# Antibody variants against an NfeD-like domain

The target was an NfeD-like C-terminal domain-containing protein. Its site consisted mostly of strands and their connecting loops, with a small helical contribution.

Target sequence: MTRETLVGRIGTVITAIRGGERAGEVRLVVAGIAHYYLAYAAAPVPPGSEVLVINHRGARQIDVEPWPIEEGL

Starting antibody Fv: VH: QVQLVQSGAEVKKPGASVKVSCKGSGYTFINSIMHWVRQAPGQRLEWIGEIDVAYDVIYYNQKFKGRVTLTVDISASTAYMELSSLRSEDTAVYYCARAFLHLDIGSGMDVWGQGTLVTVSS VL: DVVMTQSPLSLPVTPGEPASISCRSSQSLLLIEDKSGLNWYLQKPGQSPQLLIYGASSRASGVPDRFSGSGSGTDFTLKISRVEAEDVGVYYCMQSAKAPLTFGQGTKVEIK

Backbone model:
């Protein structure tokens, strides 16, 4: 049985990430089942955006950054 | 019927290890976070750590890091907590507890095992 | 670590009367949309803890409506509108906002 870490996975923002120490929510999908984590990012990230998990804080909390990393609109 | 059934009481000497099992039934095991919590006699509850079953993603309370290992066996719907280098102050009832996975923030440990008494005595 | 402080630690009650338990955190427990990572548990004598309230104010499935939770941020209250004999035990608040998850000292509720 092979297991994966959260770091490096792509998720979708469900509740806006407000930036700083104010969380939003990110949905990750594993085996067709949604797993929800509270998510933090350096800057605000709107709902619907894809994000990369870069750290796991415990207590169902992760740090993320926008994905792809490009800064384009 | 959601249930968590833990392995039986254990008596250990200092320096030994203990492995407590927690079998879940009545729900989809991979849809949960399993927590482990202990309670020494007359003391408050103390969180040991958590494992996101589907991802095998683990977070330990730093108080126990280096001595605790959390694992799961998905095919048996069973979680395990192993605590090594036991001391007398590790005497406690050890609980497994499931957290439900929802968008709802502040979700809690809604189903608890019956507890496993671990006694560490010389 | 977030320190959780309960008051009172012992609460003798008369059945039929209201009861109130306070819980204070050393750090804000606000998460998203002004919801707080604060839970209440009851541990009846000889039993495992059972979830009463999550998200500061949401009742868990099967919990009677005489139990209500309130508060946000750092100050939280559990109220029992009319205490029944079956409500005796130790009540714990717990925060799930920052790892490690931490519990209050407990409030022992017992019949006078």

Numbering runs sequentially along each chain, not by an antibody scheme. Binder residues are marked heavy or light, and unmarked residues belong to the target. All structures and outcomes were computational predictions, and none was measured.

At the start, heavy Tyr55 lay against Leu6, Leu28, Val30 and His35, heavy Glu50 hydrogen-bonded to the Ala59 backbone, and heavy Ile33 and heavy Leu101 met Arg60. Light Leu31 and light Ile32 covered Leu38. Each variant was built on and compared with the reference, the best design up to that point.

## 1. Heavy Asp104 to Asn

Changing heavy Asp104 to Asn was predicted to be tolerated. Both CDR-H3 residues only grazed Glu25, so removing a negative charge near that acid apparently offered little. The starting design remained the reference.

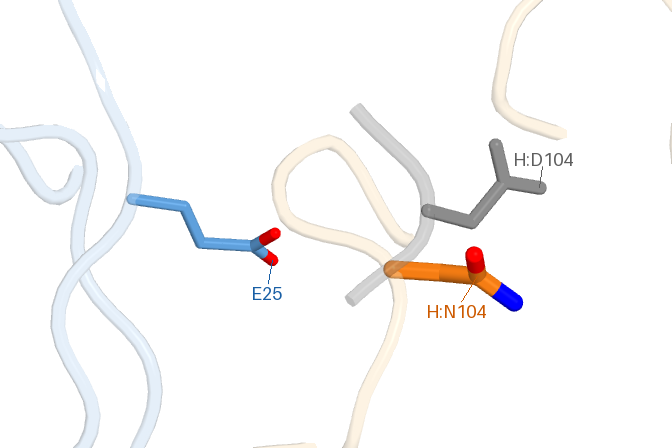
Heavy Asp104 to Asn beside Glu25, with the old side chain gray, the new one orange and the target blue. Throughout, dashed lines are the polar contacts of just the one model drawn; the text follows the consensus of the predictions, so the two can differ.

## 2. Heavy His102 to Thr

Computed binding went up with heavy His102 to Thr, which was carried forward. In CDR-H3, histidine had brushed Arg60, while threonine also lightly touched Ile33 through Tyr36. Heavy Asn31 replaced heavy Asp52 as a hydrogen-bond partner of His35. The smaller residue may have let the loop settle against the strand.

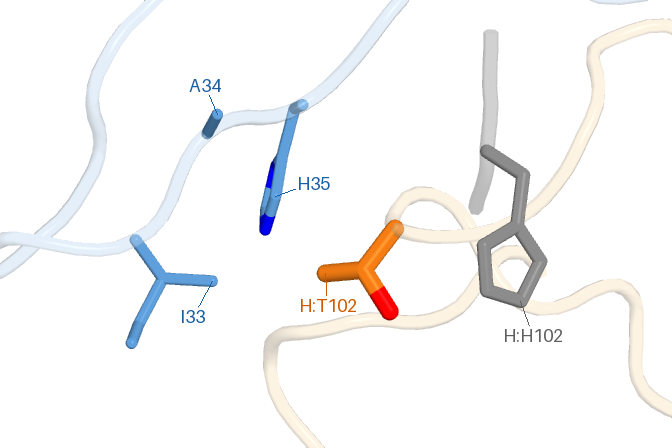
Heavy His102 to Thr near Ile33, Ala34 and His35, with the old binder laid onto the new pose.

## 3. Heavy Thr102 to Phe

Heavy Thr102 to Phe was predicted to destabilize the complex, so threonine stayed. The ring kept only faint contact with Ala34 and Tyr36, and heavy Asp104 lost a backbone hydrogen bond to Arg60. Together with histidine's result, this suggested limited room for a ring.

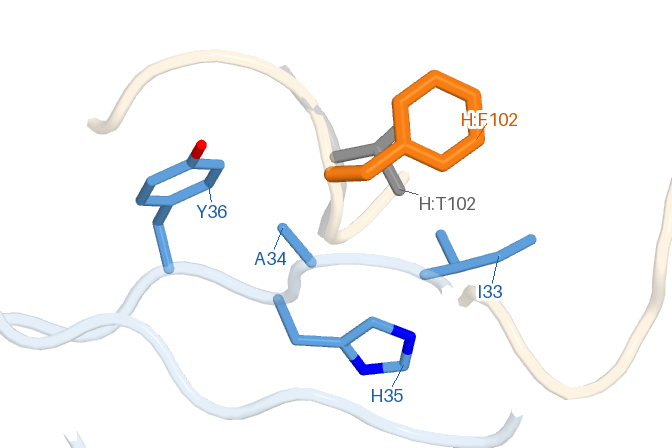
Heavy Thr102 to Phe beside Ile33 through Tyr36.

## 4. Heavy Tyr59 to Phe and light Ser96 to Met

Pairing heavy Tyr59 to Phe with light Ser96 to Met left computed binding about level, and neither was kept. Phenylalanine preserved the CDR-H2 contacts with Arg57 and Gly58 and added His56. In CDR-L3, methionine skimmed Ala59 and Gln61 just as serine had.

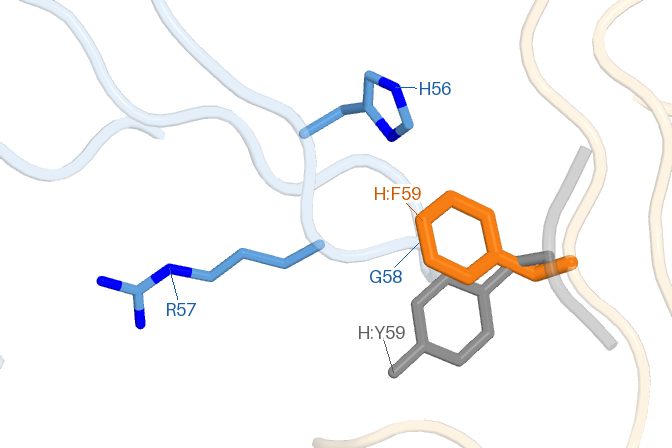
Heavy Tyr59 to Phe beside His56, Arg57 and Gly58.

## 5. Heavy Ile105 to Arg

Heavy Ile105 to Arg was predicted to be tolerated, leaving the reference unchanged. Broad CDR-H3 packing against Glu25, Tyr36, Tyr37, Leu38 and Arg60 gave way to a backbone hydrogen bond to Glu25. That bond and a new one between the light Leu31 and Ala23 backbones may have offset the loss.

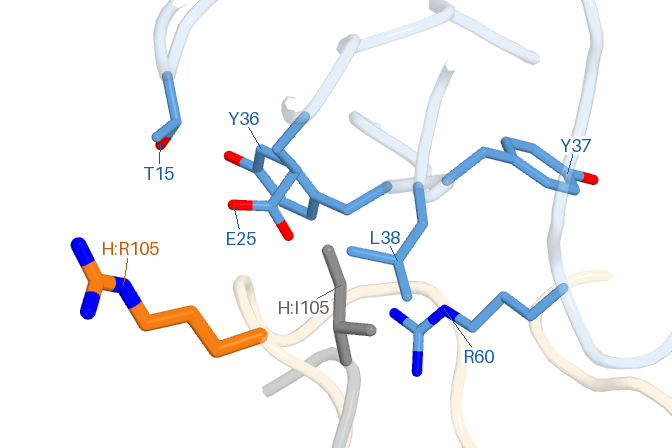
Heavy Ile105 to Arg among Glu25, Tyr36, Tyr37, Leu38 and Arg60.

## 6. Heavy Tyr55 to Phe

The heavy Tyr55 to Phe variant was predicted to bind more tightly and became the reference. Tyrosine had made a backbone hydrogen bond to Arg3 and touched a mixed surface that included Glu4, Thr5 and Arg9. Phenylalanine gave these up, kept Leu6, Leu28, Val30 and Tyr37, and added His35. This largely hydrophobic patch facing CDR-H2 probably suited a ring with no hydroxyl to bury.

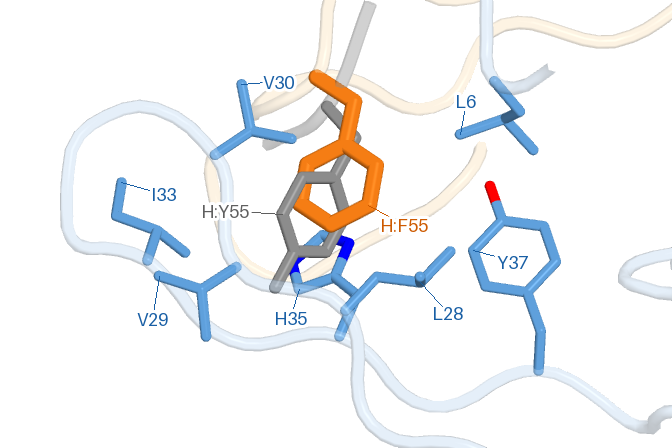
Heavy Tyr55 to Phe near Leu6, Leu28, Val30, His35 and Tyr37, with the old binder laid onto the new pose.

## 7. Heavy Leu103 to Thr

Computed binding held steady with heavy Leu103 to Thr, which was not adopted. Leucine had rested against Glu25, Tyr36, Tyr37 and Leu38, whereas threonine reached only Tyr36. The contacts did not explain why the loss cost so little.

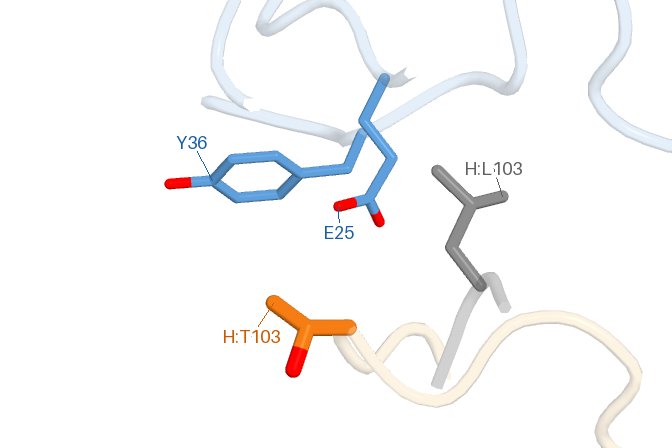
Heavy Leu103 to Thr near Glu25 and Tyr36, with the old binder laid onto the new pose.

## 8. Heavy Asp56 to Gly

Heavy Asp56 to Gly was predicted to be neutral, and aspartate stayed. Its salt bridge from CDR-H2 to Arg3 disappeared, leaving a glancing contact with Thr2. An ion pair so near the end of the target chain may have been worth little.

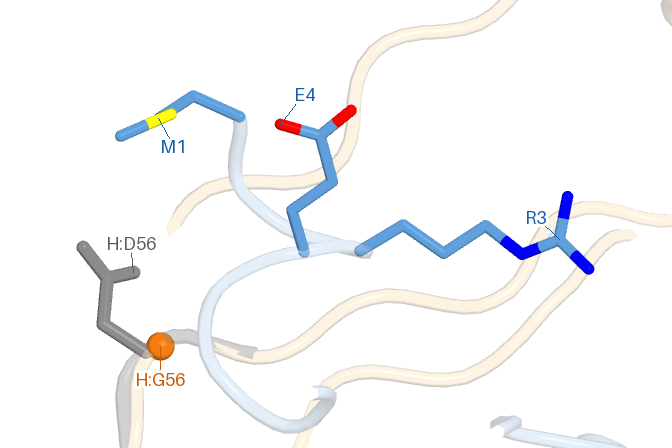
Heavy Asp56 to Gly beside Met1, Arg3 and Glu4.

## 9. Light Leu31 to Asp and light Ala97 to Arg

Computed binding went down sharply with light Leu31 to Asp and light Ala97 to Arg, and both were dropped. Aspartate still met Leu38, and arginine hydrogen-bonded to Gln61 in place of alanine's backbone bond, but the pose shifted. Either a charge against hydrophobic Leu38 or extra bulk in CDR-L3 could have contributed.

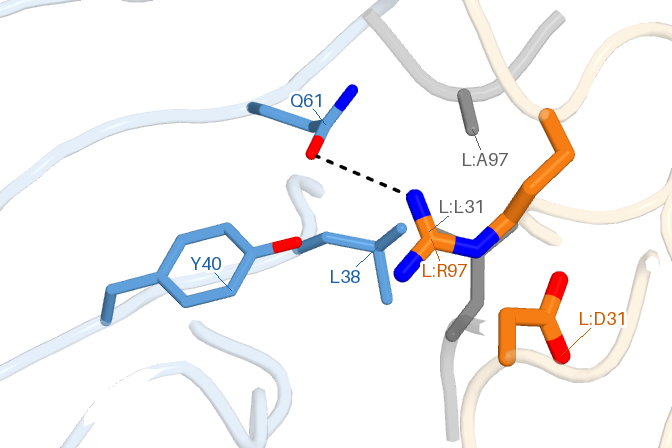
Light Leu31 to Asp and light Ala97 to Arg with Leu38, Tyr40 and Gln61.

## 10. Heavy Glu50 to Tyr

Heavy Glu50 to Tyr was predicted to be severely damaging and was set aside. Both residues hydrogen-bonded to the Ala59 backbone, but with tyrosine, heavy Asp52 and heavy Phe55 lost their contacts with His35. The ring may have displaced CDR-H2, and losing a negative charge near Arg60 may also have mattered.

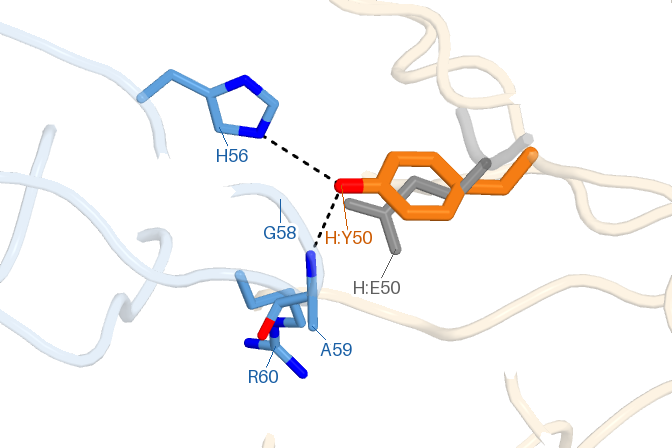
Heavy Glu50 to Tyr near His56, Gly58, Ala59 and Arg60.

## 11. Heavy Ile33 to Tyr and heavy Tyr59 to Gln

With heavy Ile33 to Tyr and heavy Tyr59 to Gln, the antibody was predicted to bind more weakly, so the reference stood. The new CDR-H1 tyrosine kept contact with Arg60 and added a hydrogen bond to its backbone. Glutamine retained Gly58 but lost His56 and Arg57. The decline could not be assigned to either change alone.

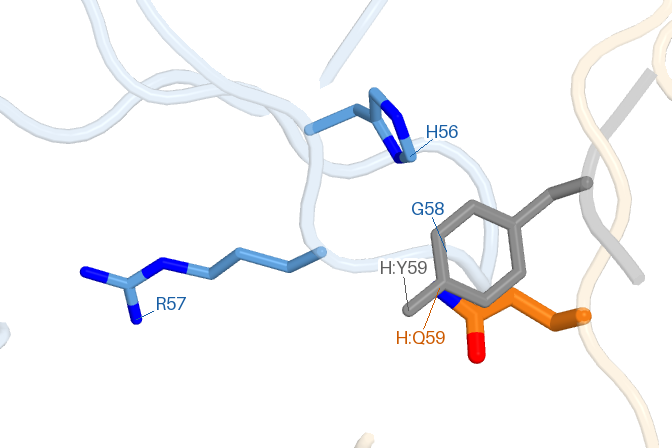
Heavy Tyr59 to Gln beside His56, Arg57 and Gly58.

## 12. Heavy Gly106 to Leu

Heavy Gly106 to Leu was predicted to stabilize the complex and joined the reference. Glycine had made no lasting target contact, and leucine only brushed Leu38. However, light Leu30 and light Glu33 now engaged Arg22, and the light Leu31 backbone hydrogen-bonded to that of Ala23. The benefit may have been indirect, with a fuller CDR-H3 helping to position CDR-L1.

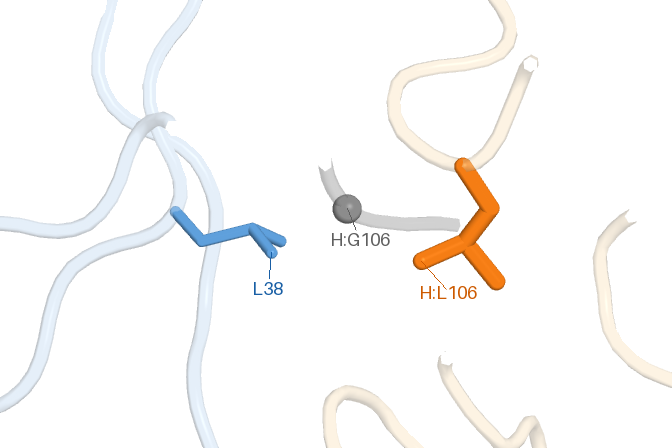
Heavy Gly106 to Leu near Leu38, with the old binder laid onto the new pose.

## 13. Heavy Asp104 to Pro

Computed binding went down with heavy Asp104 to Pro, which was discarded. Neither residue consistently touched the target, though light Leu30 lost Arg22. Since asparagine had been tolerated here, proline's constraint on the backbone was a likelier cause than lost charge.

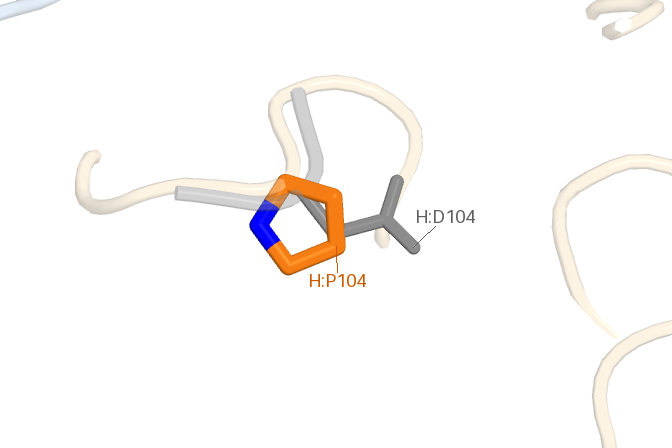
Heavy Asp104 to Pro, with no target residue close enough to draw.

## 14. Heavy Glu50 to Tyr and light Ile32 to Leu

The variant combining heavy Glu50 to Tyr and light Ile32 to Leu was predicted to bind far more weakly and was not kept. Tyrosine preserved the Ala59 bond and added contact with Gly58. Leucine held Ala23, Gly24 and Leu38 but lost Thr15 and Glu25. The tyrosine alone had already caused a large drop, so leucine's own effect remained unclear.

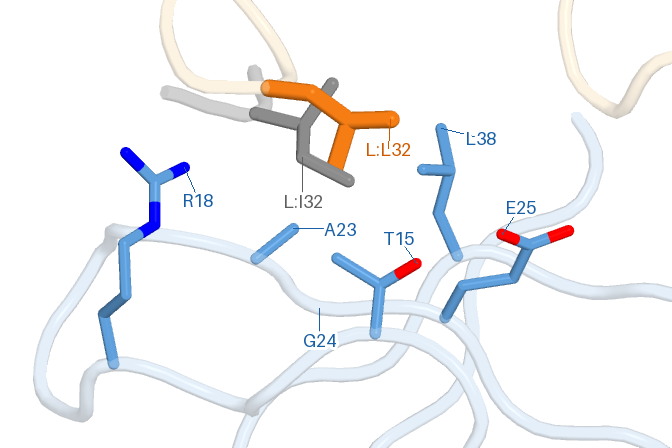
Light Ile32 to Leu among Thr15, Ala23, Gly24, Glu25 and Leu38.

## 15. Heavy Ala99 to Glu and heavy Phe100 to Asp

Together, heavy Ala99 to Glu and heavy Phe100 to Asp were predicted to be advantageous, and both were carried forward. Neither original CDR-H3 residue had engaged the target consistently. Glutamate now formed a salt bridge with Arg60, and aspartate made a backbone hydrogen bond to it. Negative charge around this arginine plausibly helped, although the changes were never tested separately.

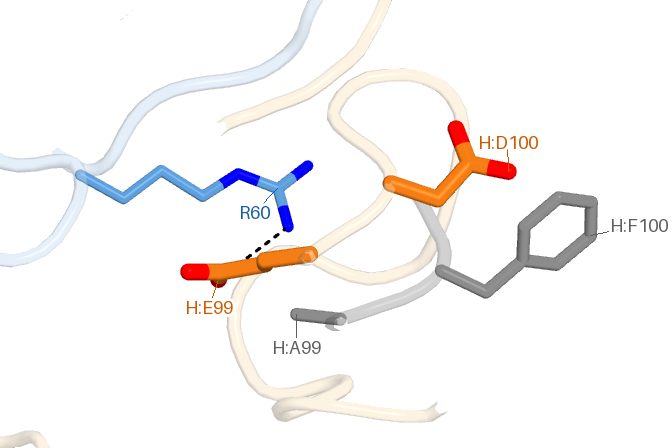
Heavy Ala99 to Glu and heavy Phe100 to Asp beside Arg60.

## 16. Heavy Asp56 to Gly

On the updated reference, heavy Asp56 to Gly again left computed binding about the same and was not adopted. This time neither residue made a persistent target contact, consistent with a dispensable side chain.

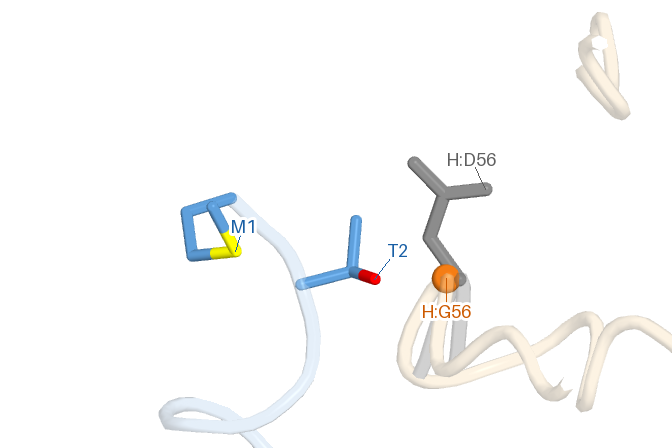
Heavy Asp56 to Gly near Met1 and Thr2.

## 17. Heavy Tyr59 to Asn

Heavy Tyr59 to Asn was predicted to be tolerated, and tyrosine stayed. Asparagine kept Gly58 but lost Arg57, while heavy Ser107 lost its hydrogen bond to Arg60. The ring thus seemed optional, which cast suspicion on heavy Ile33 to Tyr in variant 11 without proving it responsible.

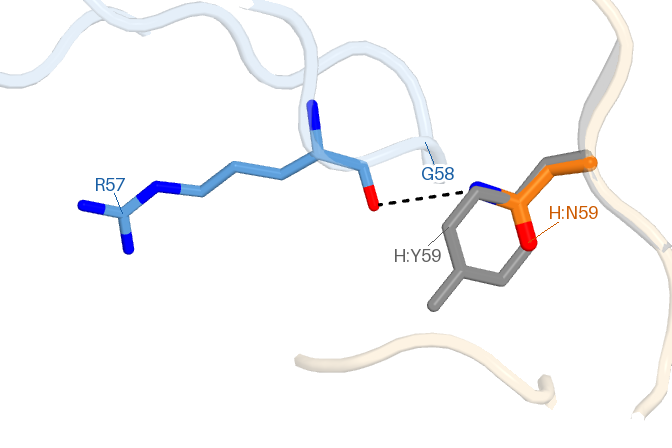
Heavy Tyr59 to Asn beside Arg57 and Gly58.

## 18. Heavy Phe55 to Asp

Heavy Phe55 to Asp was predicted to be damaging, so phenylalanine remained. The ring had lain against Thr5, Leu6, Arg9 and Val30. Aspartate gained hydrogen bonds to Thr5 and a salt bridge with Arg9 but lost Val30. The polar bonds apparently did not repay the lost hydrophobic cover.

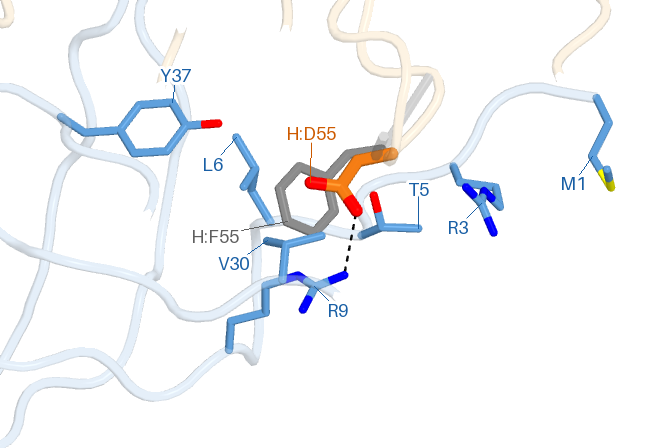
Heavy Phe55 to Asp among Thr5, Leu6, Arg9 and Val30.

## The resulting design and the target's preferences

Variant 15 was the best overall, with predicted binding far stronger than at the start. It carried heavy Tyr55 to Phe, heavy Ala99 to Glu, heavy Phe100 to Asp, heavy His102 to Thr and heavy Gly106 to Leu.

Final sequence: VH: QVQLVQSGAEVKKPGASVKVSCKGSGYTFINSIMHWVRQAPGQRLEWIGEIDVAFDVIYYNQKFKGRVTLTVDISASTAYMELSSLRSEDTAVYYCAREDLTLDILSGMDVWGQGTLVTVSS VL: DVVMTQSPLSLPVTPGEPASISCRSSQSLLLIEDKSGLNWYLQKPGQSPQLLIYGASSRASGVPDRFSGSGSGTDFTLKISRVEAEDVGVYYCMQSAKAPLTFGQGTKVEIK

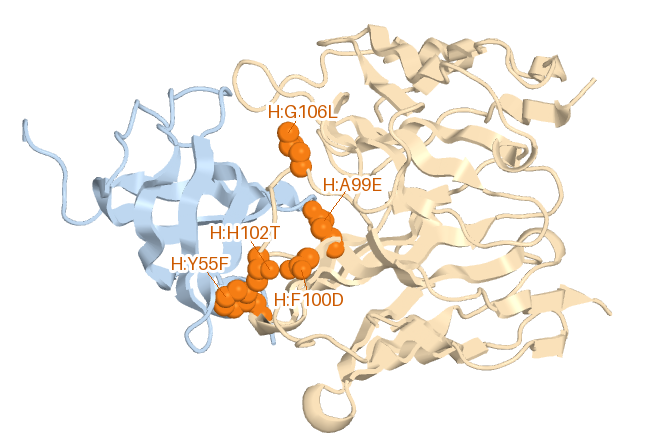
The final complex, with the target pale blue, the binder pale orange and side chains that differ from the start as orange spheres.

The predictions favored a binder that surrounded Arg60. In the confidently modelled final interface, heavy Glu99 supplied the salt bridge, heavy Ser107 and the CDR-H3 backbone supplied hydrogen bonds, and heavy Ile33, heavy Leu101 and heavy Ile105 supplied nonpolar packing. Heavy Leu101 also paired with the Tyr36 backbone. Elsewhere, heavy Phe55 covered Leu6 and Val30, while light Leu31 and light Ile32 covered Leu38.

The favored side chains were a nonpolar ring at heavy 55, glutamate at heavy 50, the acidic pair at heavy 99 and 100, a small residue such as threonine at heavy 102, and leucine over glycine at heavy 106. Heavy 56, 59, 103 and 105 each tolerated a quite different residue. The predictions argued most strongly against tyrosine at heavy 50 and the combination of light Asp31 with light Arg97. They also disfavored aspartate at heavy 55, rings at heavy 102, proline at heavy 104, and heavy Tyr33 paired with heavy Gln59.